# Exploring replacements in an antibody Fv against HlyU

The target is the transcriptional activator HlyU from Rhodospirillales.

Target sequence, possibly a single domain: MSFFSKIFGLSSMDKEKAKPKDEPVMYEGYAIVPSPDKAESGQWRLSGYIKKLGENPDDPEMERFFLRADTFPSREEAVEFTVRKGRQIIDEQGKRLFVDGEPTGRA

Starting Fv, numbered sequentially along each chain: VH: EVQLVESGGGLVQPGGSLRLSCAASGFTISRYAMSWVRQAPGKGLEWVSVISARGRTNYADSVKGRFTISRHNSKNTLYLQMNSLRAEDTAVYYCARGHLVLKVWGQGTTVTVSS VL: DIVMTQSPSFLSASVGDRVTITCRASQGSDDMFVAWYQQKPGKAPKLLIYAADILESGVPSRFSGSGSGTEFTLTISSLQPEDFATYYCQQADLGLTSTFGQGTKLEIK

Co-folded model of the target and the binder:
């Protein structure tokens, strides 16, 4: 077992877990942050966050987590559909999404 | 575990002043809007004031110019400074977490304005 | 200045009855939200419904809310002995104003 294989394997595994499609998608004054999870099946679940960001760095932000049963063979597909679902949730709920004033919650 | 406890109520003469405190535990007060709501004996609820998480304030017309809402974030405490008190300010004063939704309430503190 | 007018001011009903309490806002807006509270003597109010129709966690499912614009209702589908209390509607808006209805005292026959 090579010394470099262990070192690069650990570093490579951590880097491979970084997701290039985790960047926020801005929509109607909200930010959709895709965060698909890998299911036991090896497929990727539709999941992410909708964030309401303040205009000032000191403003509190609020977020709502959403998860759906849908799964996809690739993370890229899961991200795409997560963004579509996030836009749908924002379209359907609008200002009601954050009405309870809680910093976190589900949608 | 989330709790609000009001204090500072008492008997005061018309024209006097009083400062109410609301100690918060189990959450960080600066992350929420905070409200004061009062209830005169045998009467309904009356919204008094709000401070938003950003620090914006507003007041019911009946108290505007006489009452000041504020908070001390490091003490995790909300305040209501009441000046130029009148008999009609006699009430139980509640603090509550929120504005659009008042989810957590204290037990109230009684203010009596009487000669 | 939004006035919230509740009706009726007093209501008497039997256990098992369906009860409806209404609240009318003098005006409405997209930035206005309505909540319902229950208050028992000597206690602080308890949230039941917010955003007109969302049931607060831990509140029994016999409570429901509906309405939009200027007309809002609280319904208790099958009245229980522990439900006699005073009920309040509240509007609050994103412009940081709020008003309560005058209250409805619900008594059990």
């Amino acid at each position: 077992m090579s010394f470099f294989s262990k070192i690069f394997g650990l570093s490579s595994m951590d880097k491979e877990k970084a997701k290039p499609k985790d960047e926020p998608v801005m929509y109607e004054g909200y930010a959709i942050v895709p965060s698909p999870d890998k299911a036991e099946s090896g497929q990727w679940r539709l999941s992410g966050y909708i964030k309401k960001l303040g205009e000032n760095p000191d403003d509190p932000e609020m977020e709502r987590f959403f998860l759906r049963a849908d799964t996809f063979p690739s993370r890229e597909e899961a991200v795409e559909f997560t963004v579509r679902k996030g836009r749908q949730i924002i379209d359907e709920q609008g200002k009601r999404l954050f009405v309870d004033g809680e910093p976190t919650g589900r949608a | 575990e989330v709790q609000l406890v009001e204090s500072g109520g008492g008997l005061v003469q018309p024209g006097g002043s009083l400062r109410l405190s609301c100690a918060a535990s189990g959450f960080t007060i600066s992350r929420y809007a905070m409200s004061w709501v009062r209830q005169a004996p045998g009467k309904g609820l009356e919204w008094v004031s709000v401070i938003s998480a950003r620090g914006r304030t507003n007041y019911a017309d009946s108290v505007k110019g006489r009452f000041t809402i504020s908070r001390h974030n490091s003490k995790n405490t909300l305040y209501l400074q009441m000046n130029s008190l009148r008999a009609e300010d006699t009430a139980v004063y509640y603090c509550a977490r929120g504005h659009l939704v008042l989810k957590v309430w204290g037990q109230g503190t009684t203010v009596t304005v009487s000669s | 200045d939004i006035v919230m007018t509740q009706s009726p001011s007093f209501l008497s009903a039997s256990v098992g009855d369906r009860v409806t309490i209404t609240c009318r806002a003098s005006q409405g807006s997209d930035d206005m939200f309505v909540a319902w509270y229950q208050q028992k003597p000597g206690k602080a109010p308890k949230l039941l419904i917010y955003a007109a129709d969302i049931l607060e966690s831990g509140v029994p499912s016999r409570f429901s809310g509906s309405g939009s614009g200027t007309e809002f209702t609280l319904t208790i589908s099958s009245l229980q002995p522990e439900d006699f209390a005073t009920y309040y509607c509240q509007q609050a808006d994103l412009g940081l104003t709020s008003t309560f209805g005058q209250g409805t005292k619900l008594e059990i026959k």

Every structure and binding outcome here comes from computation rather than experiment.

## 1. Light-chain F33E

With the starting Fv as our baseline, we begin at light-chain F33 in CDR-L1, which rests against target K95, R96 and V99. If we introduce F33E, we see much looser predicted binding. No reliable pose emerges. Glutamate might seem suited to the two basic residues, but it probably cannot replace the ring's broad nonpolar surface. We keep phenylalanine.

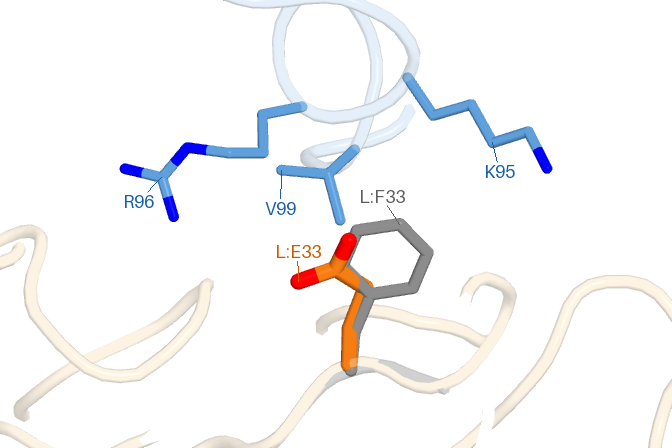
Light-chain F33E overlaid on the baseline pose, with the old side chain gray, the new one orange, and target K95, R96 and V99 blue. Throughout, dashed lines are the polar contacts of just the one model drawn; the discussion ignores those that don't recur across predictions.

## 2. Light-chain Y50D

Light-chain Y50, a framework residue, lies against target V99 and D100. Introduce Y50D and we get a steep decline in predicted binding. The complex cannot be modelled confidently. Aspartate likely gives up aromatic packing while bringing a like charge near target D100. Tyrosine stays.

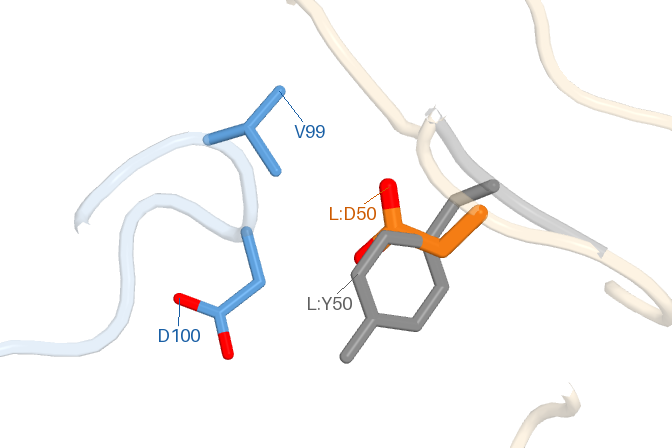
Light-chain Y50D overlaid on the baseline pose, beside target V99 and D100.

## 3. Heavy-chain I29F

Heavy-chain I29 in CDR-H1 has no consistent contact with the target. After I29F, predicted binding improves. Phenylalanine makes no steady contact either, so contacts do not explain the gain, though the ring may help support its own loop. I29F joins the baseline.

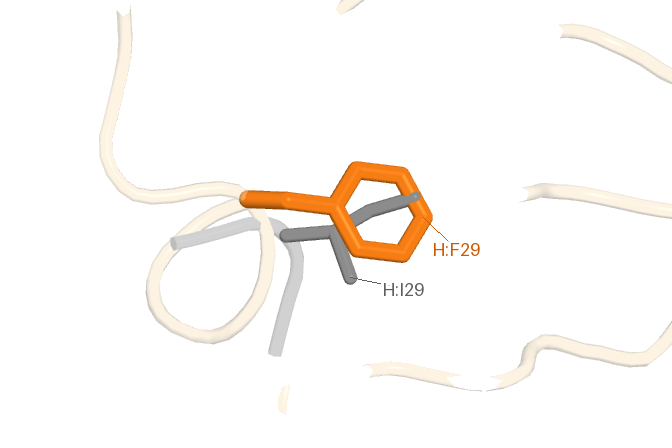
Heavy-chain I29F, with no target residue close enough to draw.

## 4. Heavy-chain R54G

Heavy-chain R54 in CDR-H2 lies along target D58, D59 and P60 and forms a salt bridge with D59. The computed verdict on R54G is stabilizing for binding. Glycine gives up the bridge but makes a backbone hydrogen bond to target D59. Its small size and flexibility may let the two loops fit together more comfortably. We carry R54G forward.

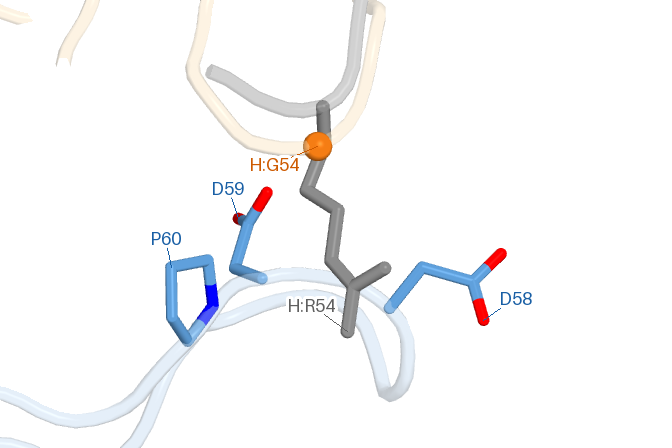
Heavy-chain R54G beside target D58, D59 and P60.

## 5. Heavy-chain L100H

Heavy-chain L100 in CDR-H3 touches target V99. If we introduce L100H, we see looser modelled binding. Histidine still reaches that valine, but heavy-chain V101 and light-chain A51 no longer do, and heavy-chain R56 loses a salt bridge to target D59. The rigid, polar ring may shift the surrounding interface. The baseline stands.

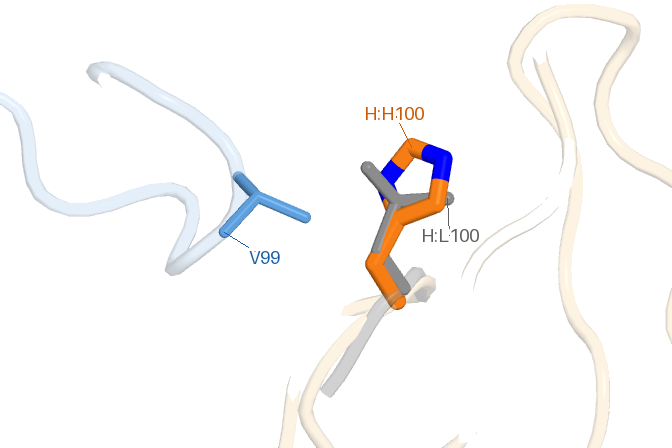
Heavy-chain L100H beside target V99.

## 6. Heavy-chain Y32P

Heavy-chain Y32 in CDR-H1 hydrogen-bonds to target E102 and leans on both E102 and P103. Make the replacement Y32P and we get a sharp drop in expected binding. No dependable pose results. Proline has neither the aromatic ring nor the hydroxyl, so both kinds of contact are probably lost. We retain tyrosine.

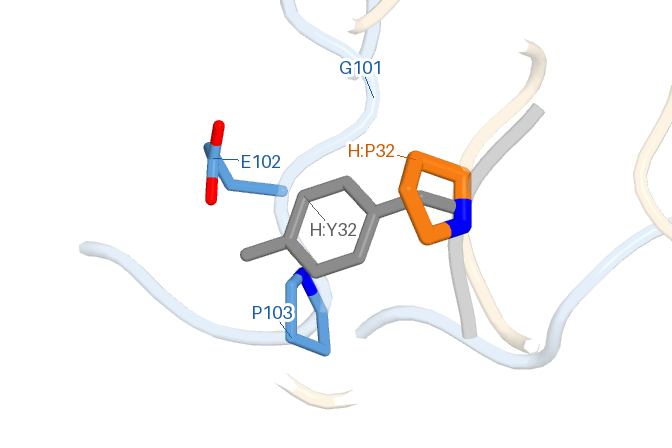
Heavy-chain Y32P near target G101, E102 and P103.

## 7. Light-chain A51I

Light-chain A51 in CDR-L2 makes a backbone hydrogen bond to target R96 and touches target V99. After A51I, predicted binding is greatly reduced. The Fv's placement becomes uncertain. A branched side chain may prevent the close approach that the backbone bond needs. Alanine remains.

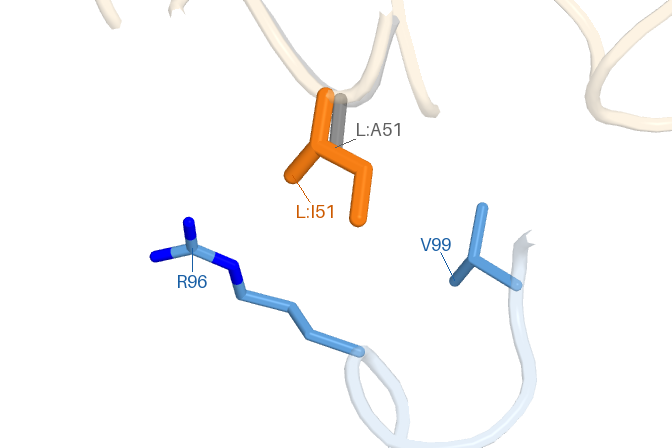
Light-chain A51I near target R96 and V99.

## 8. Heavy-chain L100G/light-chain E56H

Heavy-chain L100 contacts target V99, while light-chain E56 in CDR-L2 has no regular target partner. Together, L100G/E56H is computed to be stabilizing for binding.

Neither new residue makes a steady target contact, and heavy-chain V101 and light-chain A51 lose touch with target V99. However, heavy-chain K103 now settles against target D100 and gains a salt bridge to target E102. Glycine may let CDR-H3 rearrange, and removing a glutamate may suit this acidic stretch of the target. We cannot separate their contributions, and both enter the baseline.

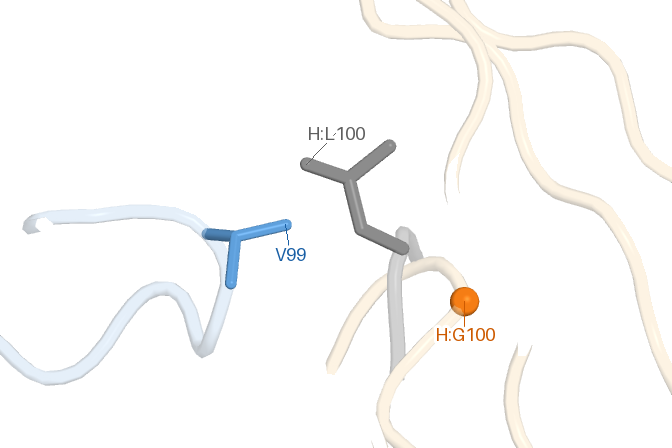
Heavy-chain L100G beside target V99.

## 9. Heavy-chain Y32K/light-chain D30Y

Heavy-chain Y32 still engages target E102 and P103, while light-chain D30 in CDR-L1 only grazes target K95. If we introduce Y32K/D30Y, we see far looser predicted binding. There is no trustworthy pose to inspect. Loss of the heavy-chain tyrosine is a plausible cause, in keeping with Y32P, but either replacement could be responsible. Neither is kept.

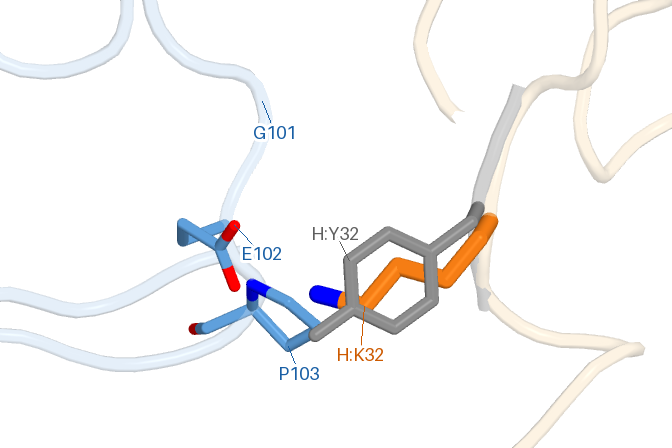
Heavy-chain Y32K overlaid on the baseline pose, near target G101, E102 and P103.

## 10. Light-chain Y50H

The ring of light-chain Y50 sits against target V99 and D100. Introduce Y50H and we get a decline in modelled binding. Histidine only brushes those two residues. Taken with the larger loss from aspartate, this suggests that the site favors a large aromatic surface. The baseline keeps tyrosine.

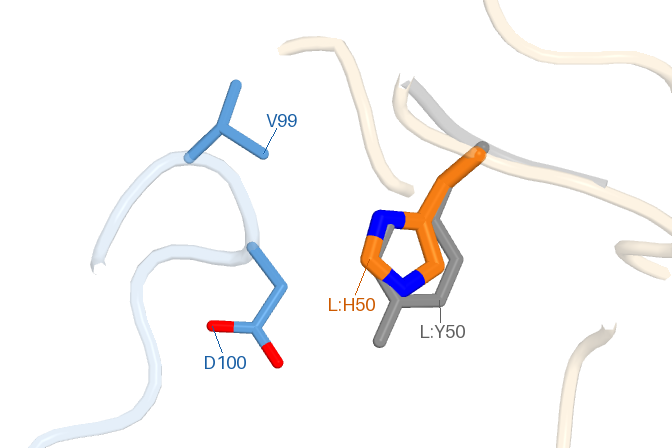
Light-chain Y50H beside target V99 and D100.

## 11. Light-chain L94Q

Light-chain L94 in CDR-L3 rests on target K95. After L94Q, predicted binding is essentially unchanged. Glutamine instead makes glancing contact with target K52 and E55, so the leucine contact appears dispensable. With no clear gain, we keep leucine.

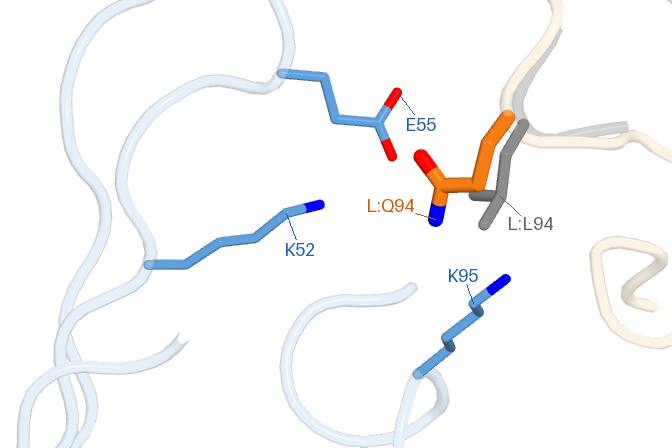
Light-chain L94Q with target K52, E55 and K95.

## 12. Heavy-chain K103Y

Heavy-chain K103 in CDR-H3 lies against target D100 and forms salt bridges with both D100 and E102. The computed verdict on K103Y is strongly destabilizing for binding. No convincing bound arrangement appears. Tyrosine is neutral and bulky, probably a poor substitute for a positive charge shared by two carboxylates. Lysine stays.

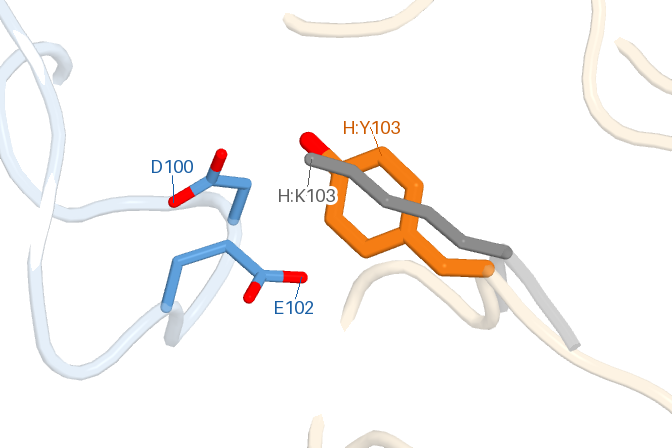
Heavy-chain K103Y overlaid on the baseline pose, near target D100 and E102.

## 13. Light-chain A51W

Light-chain A51 now contacts the target only through its backbone hydrogen bond to R96. If we introduce A51W, we see much weaker predicted binding. The pose is unresolved. As with isoleucine, the likely problem is too much bulk where the chains approach closely. We keep alanine.

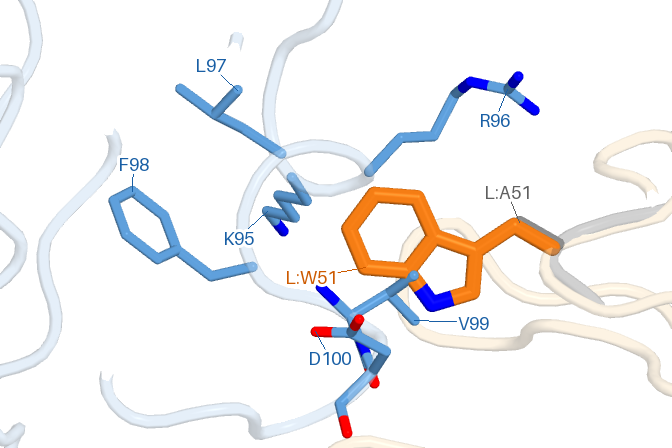
Light-chain A51W overlaid on the baseline pose, with target residues K95 through D100.

## 14. Light-chain F33E

In the current baseline, light-chain F33 still spans target K95, R96 and V99. Introduce F33E here and we get a large decline in computed binding. Glutamate keeps only the valine contact, and light-chain L94 leaves target K95. Heavy-chain S52 gains a hydrogen bond to target D59, apparently too little to offset the lost packing. Phenylalanine remains.

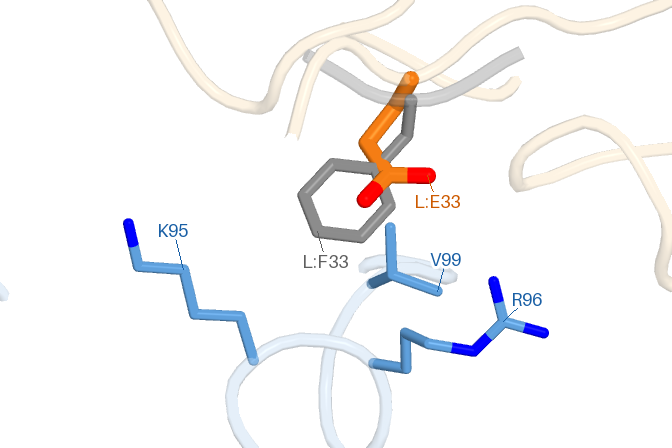
Light-chain F33E beside target K95, R96 and V99.

## 15. Heavy-chain G54K/V101S

Heavy-chain G54 makes its backbone hydrogen bond to target D59, and heavy-chain V101 in CDR-H3 touches target D100. After G54K/V101S, expected binding is sharply reduced. The Fv cannot be placed reliably. Lysine may undo the fit that glycine allows, and serine may weaken packing, but the two effects cannot be told apart. We take neither forward.

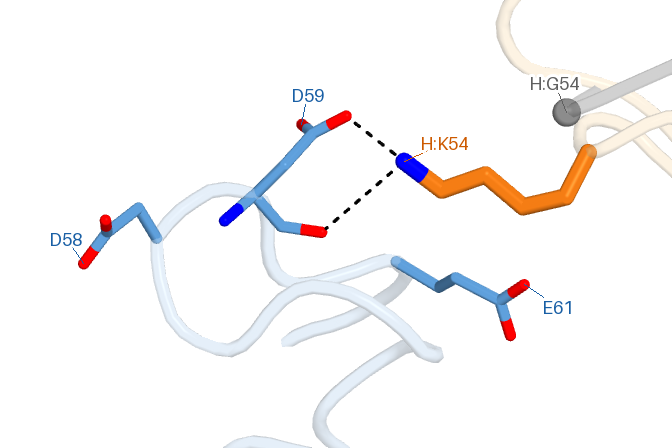
Heavy-chain G54K near target D58, D59 and E61.

## 16. Heavy-chain R56K

Heavy-chain R56 in CDR-H2 forms a salt bridge with target D59. The replacement R56K is predicted to be neutral for binding. Lysine makes no lasting target contact, which suggests that this bridge adds little. Charged pairs often gain only about as much as they pay to shed water. The baseline retains arginine.

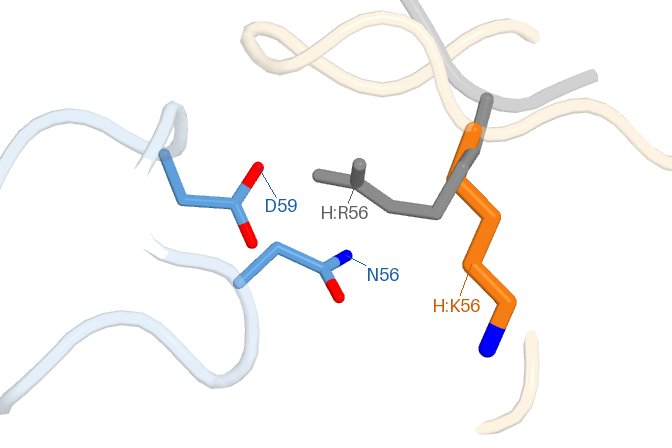
Heavy-chain R56K near target N56 and D59.

## 17. Light-chain D53F

Light-chain D53 in CDR-L2 forms a salt bridge with target R96. If we introduce D53F, we see much looser modelled binding. Phenylalanine lies against the arginine, which loses the bridge, its hydrogen bond with light-chain A51 and its contact with light-chain I54. Aspartate probably holds it in position for those neighbors. We keep aspartate.

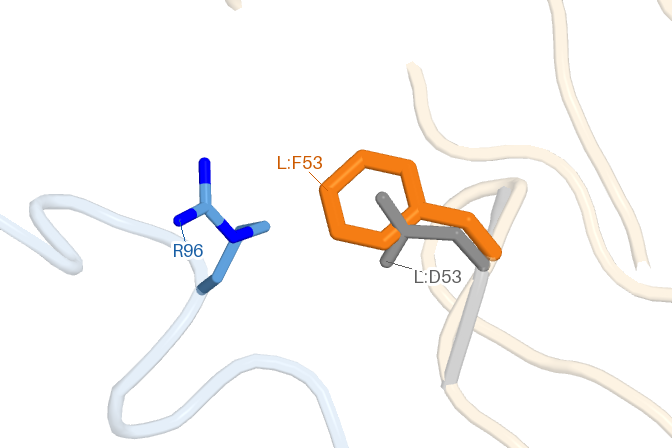
Light-chain D53F beside target R96.

## 18. Heavy-chain R31K

Heavy-chain R31 in CDR-H1 hydrogen-bonds to the backbone of target E61 and rests on target P103. Introduce R31K and we get no real shift in predicted binding. Lysine preserves the proline contact without the hydrogen bond, so that bond seems to matter little. Arginine stays.

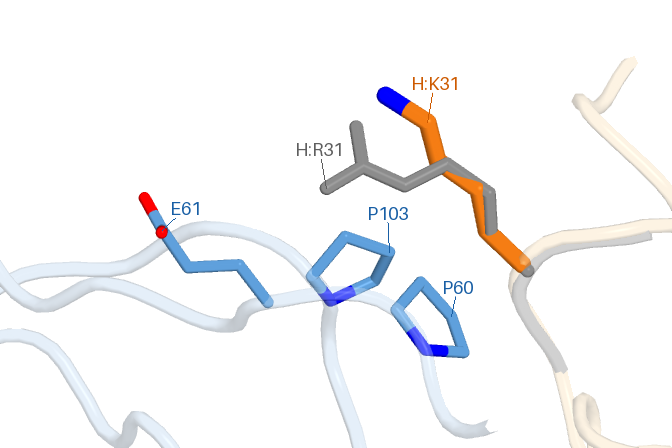
Heavy-chain R31K near target P60, E61 and P103.

## The resulting design and the target's preferences

The best design overall is variant 8, carrying heavy-chain I29F/R54G/L100G and light-chain E56H. Its predicted binding is far better than that of the starting Fv, and its interface is modelled with moderate confidence.

Final sequence: VH: EVQLVESGGGLVQPGGSLRLSCAASGFTFSRYAMSWVRQAPGKGLEWVSVISAGGRTNYADSVKGRFTISRHNSKNTLYLQMNSLRAEDTAVYYCARGHGVLKVWGQGTTVTVSS VL: DIVMTQSPSFLSASVGDRVTITCRASQGSDDMFVAWYQQKPGKAPKLLIYAADILHSGVPSRFSGSGSGTEFTLTISSLQPEDFATYYCQQADLGLTSTFGQGTKLEIK

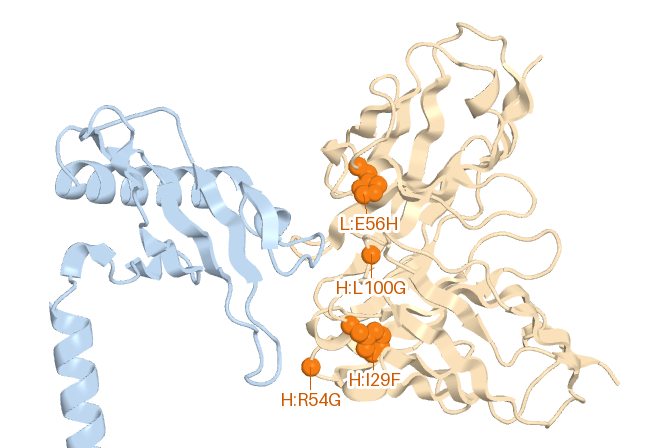
The whole final complex, with the target pale blue, the Fv pale orange, and side chains that differ from the start as orange spheres.

Around the target's helical K95 and R96 and the adjoining loop residues V99 and D100, the predictions favor large aromatic rings at light-chain 33 and 50, a small residue at light-chain 51, and an acid at light-chain 53. Along the target loop from D100 to P103, they favor a positive charge at heavy-chain 103 and tyrosine at heavy-chain 32. Salt bridges from heavy-chain R97 to target E102 and from light-chain D31 to target K95 appear in both the starting and final models, but no variant tests them.

Near target D59, the predictions prefer glycine to arginine at heavy-chain 54, even at the cost of a salt bridge. Away from direct contact, they favor phenylalanine at heavy-chain 29 and the combination of heavy-chain G100 with light-chain H56. They tolerate lysine at heavy-chain 31 or 56 and glutamine at light-chain 94.

The predictions argue against adding bulk at light-chain 51, placing histidine at heavy-chain 100, exchanging the contacting aromatic rings for smaller or charged groups, and replacing the charges at light-chain 53 or heavy-chain 103 with aromatic side chains.